Designing a minibinder against ribosomal protein L18

The target is 50S ribosomal protein L18 from Candidatus Roizmanbacteria.

Target sequence: MRKSIARKIKAKRRVSPNVIGTEKRPRINVFRSNLYLFVQAINDDKKQTLVAYSTRHVQKEKEYKKITKTKQAFVLGERLAEKLLNLKINEAVFDRSCYIYKGRVKAVAEGLRLAKIKI

Starting 67-residue binder: GPELEEAKAELAAMLRGGIYTQQEFREIAARIRRAGASPELERAIERMENSPVTPRMFDELLDALEQ

The predicted pose of the binder on its target:
């Protein structure tokens, strides 16, 4: 189990090339749990998170409960983009290394694009 | 003192709002440090200044702010 599981995870990352975030074009990293999304815009040169978003507490808000988790992920992407634009950042590279690009992960990227972040 | 508790409450509210920038975080963290953060709170803040942030680090800081 040990090596075969690790190889499957590694193979998914190798299908997508490794991405490096910079201050002007940060890496958008998404962690998805069963319950929450955690999204960050990372400057890898300085190992600094420029913007972070957690859905843990906002998922309980009345407005968020009325929409699907995919739509919540889309709104998250839009809000992340607003923060990036306020920092004068209009480009990013989307890091898909840990997840298949669909569903909530794809919705985050779509929200960023609609809000004018070039991915 | 009241300045420390105000700054702690502001940081907790920002984190509970779900999104923040590193600049916004550091500005409030500086106020907490000037007001005299406990060693536990200071270490929780330091962990959040490193990338990437994890759900555990987020929760640990919130717990420390609300003590």
């Amino acid at each position: 189990m040990r090596k075969s599981i690790a190889r499957k995870i590694k193979a998914k990352r190798r299908v997508s090339p490794n991405v490096i975030g910079t201050e002007k074009r940060p890496r958008i990293n998404v962690f998805r749990s069963n319950l929450y999304l955690f999204v960050q815009a990372i400057n890898d040169d300085k190992k600094q998170t420029l913007v972070a978003y957690s859905t843990r507490h906002v998922q309980k808000e009345k407005e968020y409960k009325k929409i699907t988790k995919t739509k919540q992920a889309f709104v998250l992407g839009e809000r992340l983009a607003e923060k990036l634009l306020n920092l004068k950042i209009n480009e990013a590279v989307f890091d898909r290394s840990c997840y298949i690009y669909k569903g909530r992960v794809k919705a985050v990227a779509e929200g960023l694009r609609l809000a004018k972040i070039k991915i | 003192g009241p300045e420390l508790e105000e700054a702690k409450a502001e940081l907790a509210a920002m984190l509970r709002g779900g999104i923040y920038t590193q600049q916004e975080f550091r500005e409030i963290a500086a106020r907490i440090r000037r007001a005299g953060a406990s060693p536990e709170l200071e270490r929780a803040i330091e962990r959040m200044e490193n990338s990437p942030v994890t759900p555990r680090m987020f929760d640990e800081l919130l717990d420390a702010l609300e003590q």

All structures and binding effects described here come from computation, and none has been measured.

1. What is the expected affinity change with glutamine in place of the binder's Val53 and glutamate in place of its Asp59? A decrease. In the starting design, the loop residue Val53 hydrogen-bonds through its backbone to target Gln40, and Asp59, in the fourth helix, forms a salt bridge with target Arg56. The variant cannot be placed reliably on the target, and neither change can be singled out. The starting design remains the template, the best design so far, on which each variant is built and judged.

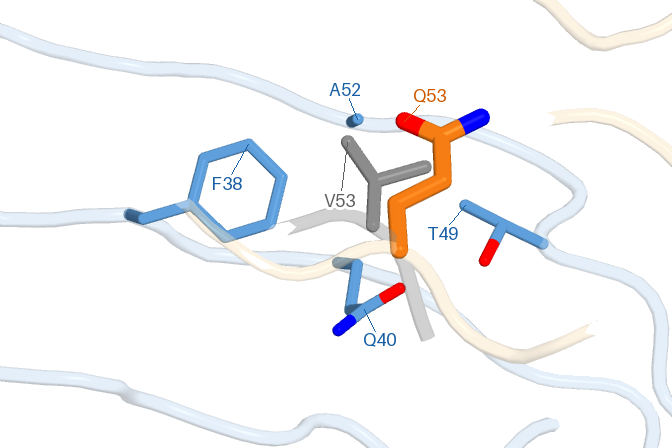
Glutamine in place of Val53 near target Phe38, Gln40, Thr49 and Ala52, with the old side chain gray, the new one orange and target residues blue. Dashes in these pictures mark polar contacts in a single prediction; the text goes by what most predictions agree on, which may be fewer bonds.

2. Is the variant with isoleucine in place of the binder's Pro55 predicted to bind more strongly? No, it binds about as well. Pro55, in the fourth helix, rests against target Phe38. Isoleucine keeps that contact and reaches target Phe31 and Tyr36, while binder Phe58 picks up target His57. This aromatic patch seems to accept either nonpolar residue, but the wider contact brings no clear gain, so proline stays.

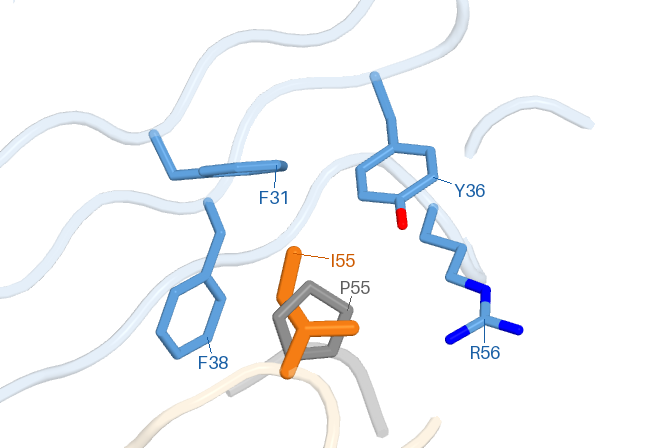
Isoleucine in place of Pro55, with target Phe31, Tyr36, Phe38 and Arg56.

3. Is complex formation predicted to be favoured or disfavoured by tyrosine in place of the binder's Arg16 together with asparagine in place of its Val53? Disfavoured. In the template, Arg16 of the first helix lies against target His57 and hydrogen-bonds to it, and the Val53 backbone bonds to target Gln40. The variant has no dependable bound arrangement and is dropped. Both variants with a polar amide at position 53 have fared worse, which casts suspicion on that change without isolating it.

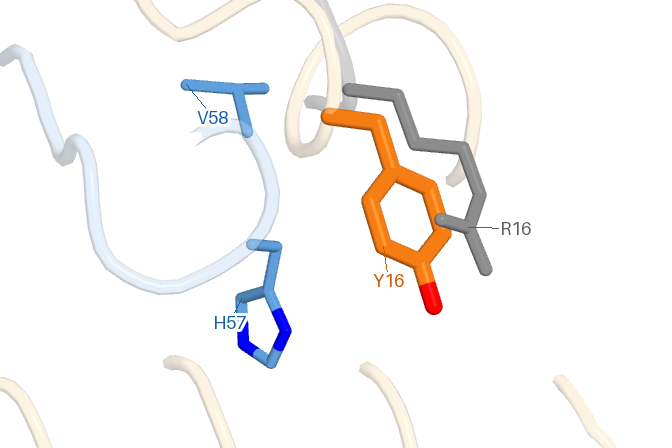
Tyrosine in place of Arg16, with target His57 and Val58.

4. Does valine in place of the binder's Tyr20 favour or disfavour binding in the model? It does neither. Tyr20 sits in the binder's strand, making a backbone hydrogen bond with target Ala52 and packing against the same residue. Valine, a good strand former, loses the packing but keeps the bond, which suggests that the tyrosine side chain adds little overall. The template is unchanged.

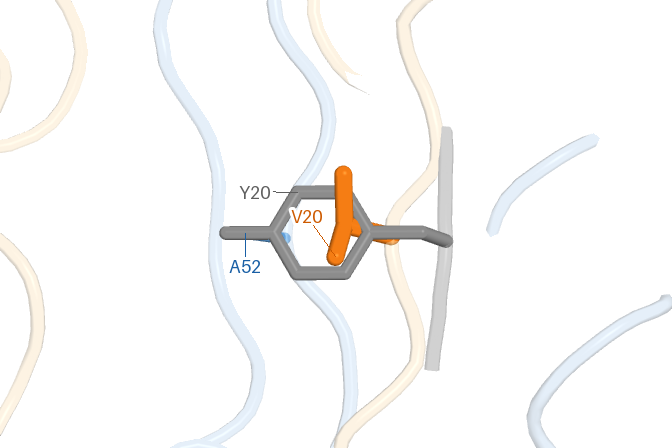
Valine in place of Tyr20, beside target Ala52.

5. How does leucine in place of the binder's Gln22 affect predicted binding? Favourably: binding improves. In the second helix, both residues pack against target Gln48 and Leu50 and share a backbone hydrogen bond with Leu50. Since the partners are the same, the gain may come from setting a fully nonpolar side chain against the target's leucine. This variant becomes the template.

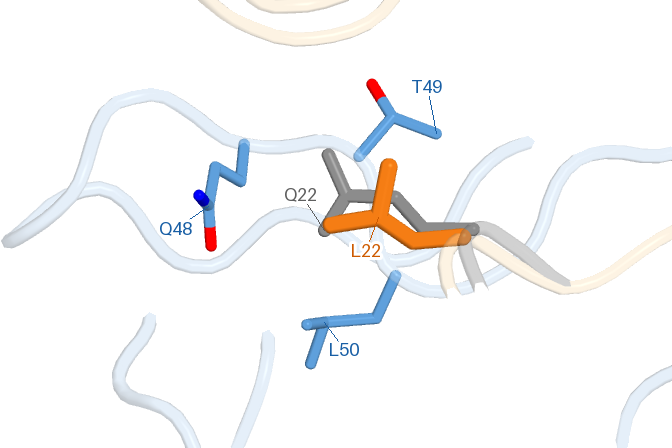
Leucine in place of Gln22, with target Gln48, Thr49 and Leu50.

6. Is glutamate in place of the binder's Ile19 expected to harm or help the complex? It is harmful. From the binder's strand, Ile19 touches target Val51, Tyr53, Arg79 and Lys83. Glutamate keeps Tyr53 and Lys83 and forms a salt bridge with Arg79, but lets go of Val51. Nearby, binder Phe58 gains packing on target His57 as binder Arg16 loses it. In this template, the charge pair apparently cannot repay the lost nonpolar contact, and isoleucine stays.

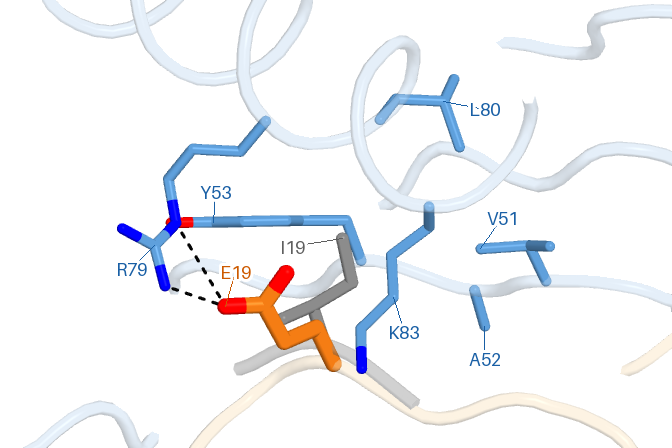
Glutamate in place of Ile19, with target Val51, Tyr53, Arg79 and Lys83.

7. What affinity change is expected with aspartate in place of the binder's Gly18? A decrease. Gly18, in the loop just before the strand, makes a backbone hydrogen bond with target Ser54. Aspartate loses it and instead forms a salt bridge with target Arg79, while binder Ile19 and Thr21 gain contacts with target Leu80 and Leu87, respectively. The loop may need a shape that glycine adopts most easily. The change is not kept.

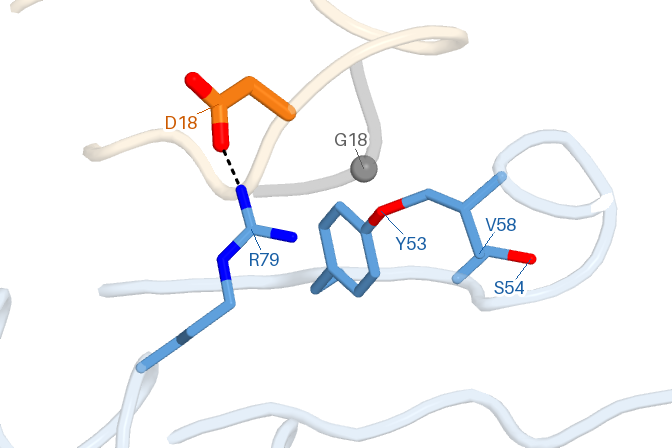
Aspartate in place of Gly18, with target Tyr53, Ser54, Val58 and Arg79.

8. Is the variant with leucine in place of the binder's Ile45 and threonine in place of its Ser51 predicted to be a stronger binder? Yes, stronger. Position 45, in the third helix, has no lasting target contact with either residue, and loop position 51 keeps its backbone hydrogen bond with target Lys47. Binder Phe58 gains packing on target His57, but that also occurred in variants that did not improve. The contacts leave the gain unexplained, and neither change can be credited alone. Both enter the template.

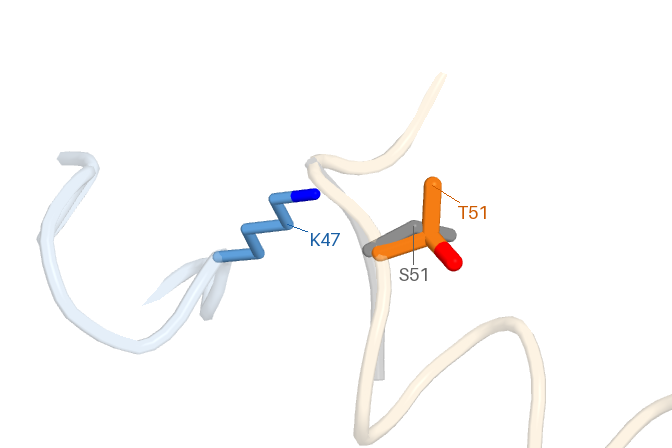
Threonine in place of Ser51, beside target Lys47.

9. Does the model find complex formation favoured or disfavoured by tyrosine in place of the binder's Pro55? Strongly disfavoured. In the current template, Pro55 packs against target Phe31 and Phe38. Tyrosine touches Phe31 and Tyr36 but loses Phe38. Because isoleucine kept Phe38 and was tolerated, a likely reading is that the large ring cannot settle where a smaller aliphatic residue fits. Proline is retained.

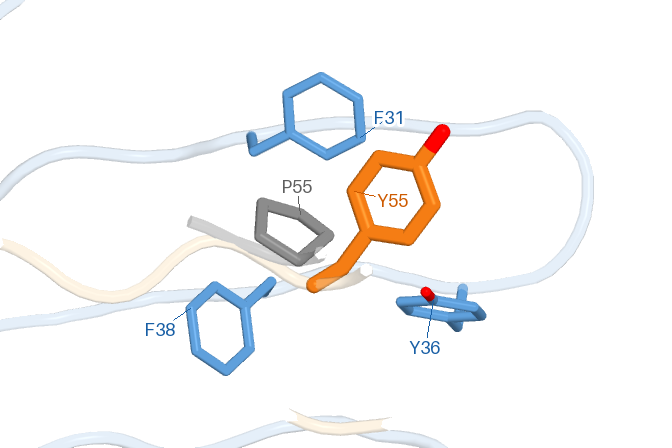
Tyrosine in place of Pro55, with target Phe31, Tyr36 and Phe38.

10. Is methionine in place of the binder's Gly18 predicted to favour or disfavour binding? It disfavours binding, by a wide margin. Methionine preserves glycine's backbone bond with target Ser54 and adds packing on target Tyr53, Val58 and Arg79, but binder Phe58 and Leu62 both lose target His57. With a charged and a nonpolar replacement each faring worse, a side chain here may simply disturb how the binder sits. Glycine stays.

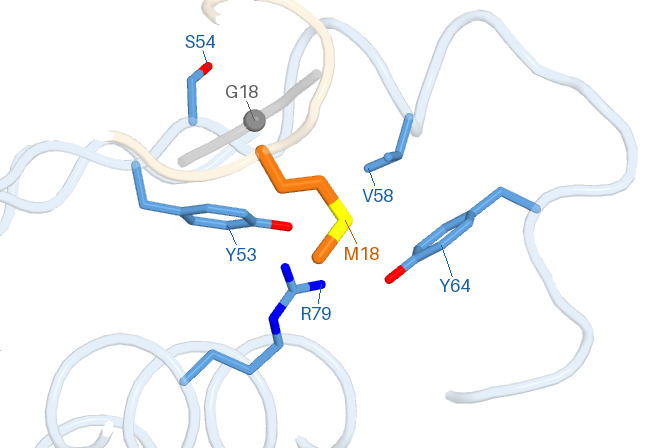
Methionine in place of Gly18, with target Tyr53, Ser54, Val58, Tyr64 and Arg79.

11. What is the computed effect on binding of phenylalanine in place of the binder's Tyr20? Favourable: binding improves. The ring keeps tyrosine's packing and backbone bond with target Ala52 and now also meets target Thr49, perhaps sitting better without the hydroxyl. Elsewhere, binder Glu49 gains a backbone hydrogen bond to target Gln48, and binder Pro55 reaches target Tyr36. Binder Arg16 stops packing on target His57, and binder Ile19 leaves target Val51 and Arg79. Phe20 is carried forward.

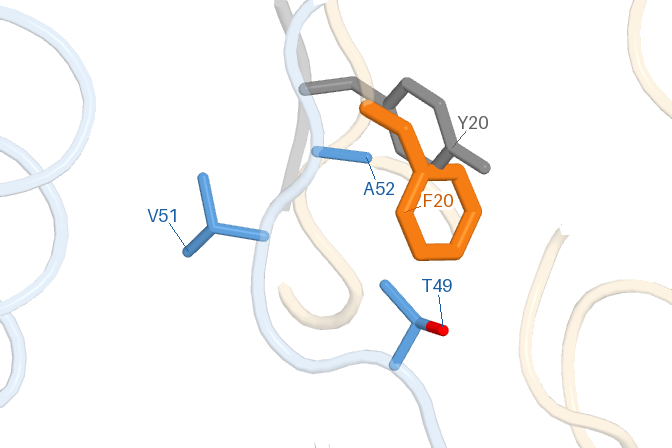
Phenylalanine in place of Tyr20, with target Thr49, Val51 and Ala52.

12. Is aspartate in place of the binder's Pro52 harmful or helpful to the modelled complex? Very harmful. This loop proline lies against target Ile42 and Lys47, whereas the aspartate variant yields no trustworthy placement on the target. A carboxylate is probably a poor neighbour for Ile42, and losing proline may also loosen a loop whose adjoining residues bond to the target through their backbones. The template keeps Pro52.

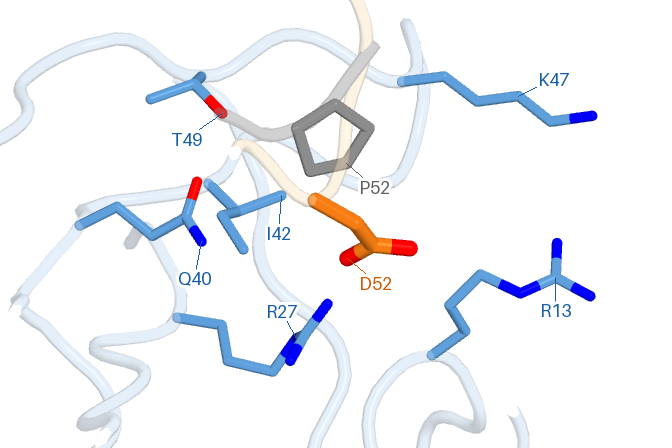
Aspartate in place of Pro52, with target Arg13, Arg27, Gln40, Ile42, Lys47 and Thr49.

13. What is the expected affinity change with valine in place of the binder's Thr21? An increase. Both residues pack from the strand against Lys83, on a target helix. Binder Gln23 gains contact with target Leu87, while binder Pro55 loses target Phe31. Valine has threonine's shape with a methyl for the hydroxyl, which plausibly suits the hydrocarbon stretch of the lysine side chain. Val21 joins the template.

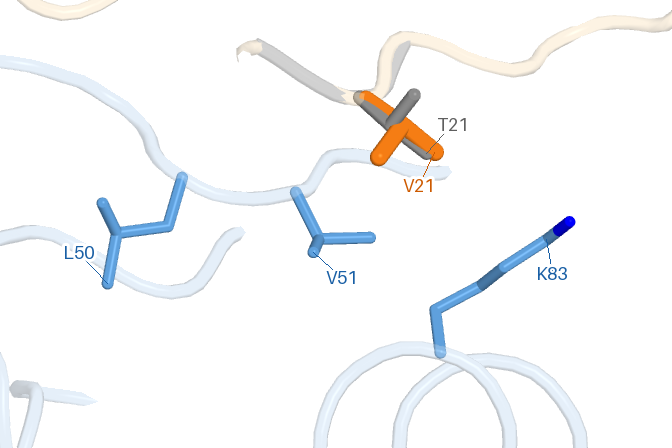
Valine in place of Thr21, with target Leu50, Val51 and Lys83.

14. Is the variant with glutamate in place of the binder's Asp59 a stronger binder in the model? No, it binds about as well. Asp59 forms a salt bridge with target Arg56 and a hydrogen bond with target His57. The longer glutamate keeps the hydrogen bond but trades the bridge for packing on both residues, and binder Pro55 regains target Phe31. Aspartate stays. The result hints that glutamine at position 53 caused the first variant's decline, although the template has since changed.

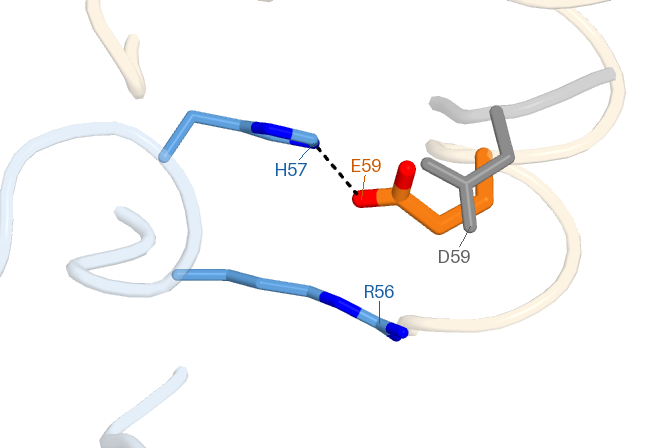
Glutamate in place of Asp59, with target Arg56 and His57.

15. On the current template, is complex formation predicted to be favoured or disfavoured by glutamate in place of the binder's Ile19? Neither; formation is essentially unaffected. Ile19 now packs only on target Tyr53, and glutamate preserves that contact while forming a salt bridge with target Lys83. The same change was costly earlier, possibly because isoleucine then had contact with target Val51 to lose. Without a clear gain, Ile19 remains.

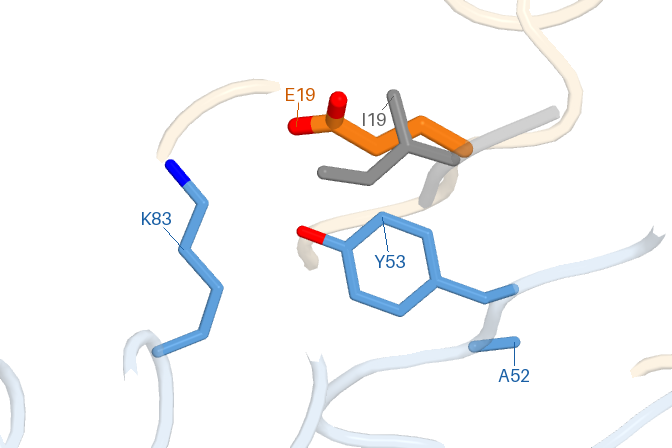
Glutamate in place of Ile19, with target Ala52, Tyr53 and Lys83.

16. Do lysine in place of the binder's Arg16 and serine in place of its Phe20 together favour or disfavour predicted binding? They disfavour it heavily. Either residue at position 16 only grazes target His57 and Val58. Serine keeps the backbone bond with target Ala52 but gives up the ring's packing on target Thr49. Binder Glu49 and Pro52 lose target Gln48 and Ile42, respectively, although binder Pro55, Phe58 and Leu62 gain contacts. The small, polar serine is the likelier cause, but it is not tested alone. Neither change is kept.

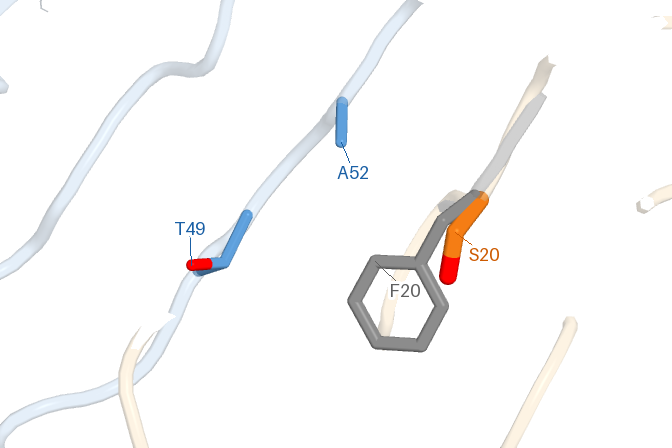
Serine in place of Phe20, with target Thr49 and Ala52.

17. How does glutamine in place of the binder's Arg16 affect computed binding? It is neutral: binding is about the same. Like arginine, glutamine only brushes target His57 and Val58, so the positive charge appears dispensable in this template. That adds to the suspicion on serine in the previous variant. Arg16 stays.

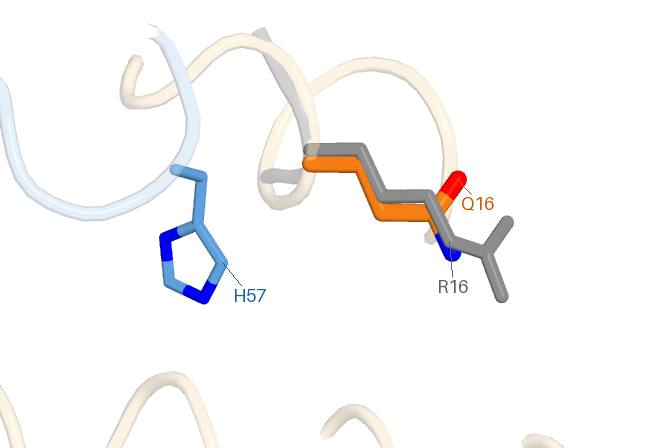
Glutamine in place of Arg16, beside target His57.

The best design overall is the template from variant 13, which carries Phe20, Val21, Leu22, Leu45 and Thr51. It is predicted to bind far better than the starting design, with a confidently modelled interface.

Final binder sequence: GPELEEAKAELAAMLRGGIFVLQEFREIAARIRRAGASPELERALERMENTPVTPRMFDELLDALEQ

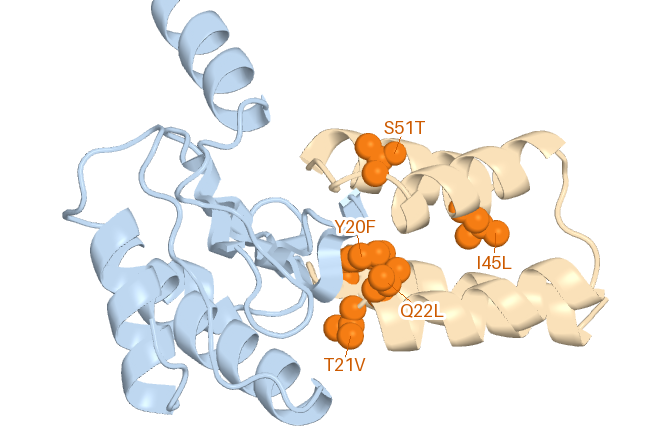
The whole final complex, with the target pale blue, the binder pale orange and the side chains that differ from the start as orange spheres.

What does this target want from a binder? The predictions favour backbone hydrogen bonds to its strands, from binder positions 18, 20, 22, 51 and 53 to target Ser54, Ala52, Leu50, Lys47 and Gln40, respectively. Around these bonds they favour nonpolar side chains: phenylalanine at 20 against target Thr49, valine at 21 against target Lys83, and leucine at 22 against target Leu50. Leu45 and Thr51 are supported only as a pair.

The predictions also favour keeping the binder's Gly18, its Pro52 against target Ile42, and its Val53 against target Phe38 and Thr49. Position 55 suits proline or isoleucine on the target's aromatic patch, and position 59 accepts either acid beside target Arg56 and His57, with binder Phe58 packed close by. Positions 16 and 19 show some tolerance in the final template.

They argue against aspartate or methionine at binder position 18, aspartate at 52 and tyrosine at 55. Polar amides at 53 and serine at 20 are also suspect, though tested only alongside other changes. None of the new salt bridges to the target's basic residues improves predicted binding, whereas modest nonpolar changes that preserve the backbone bonds repeatedly do.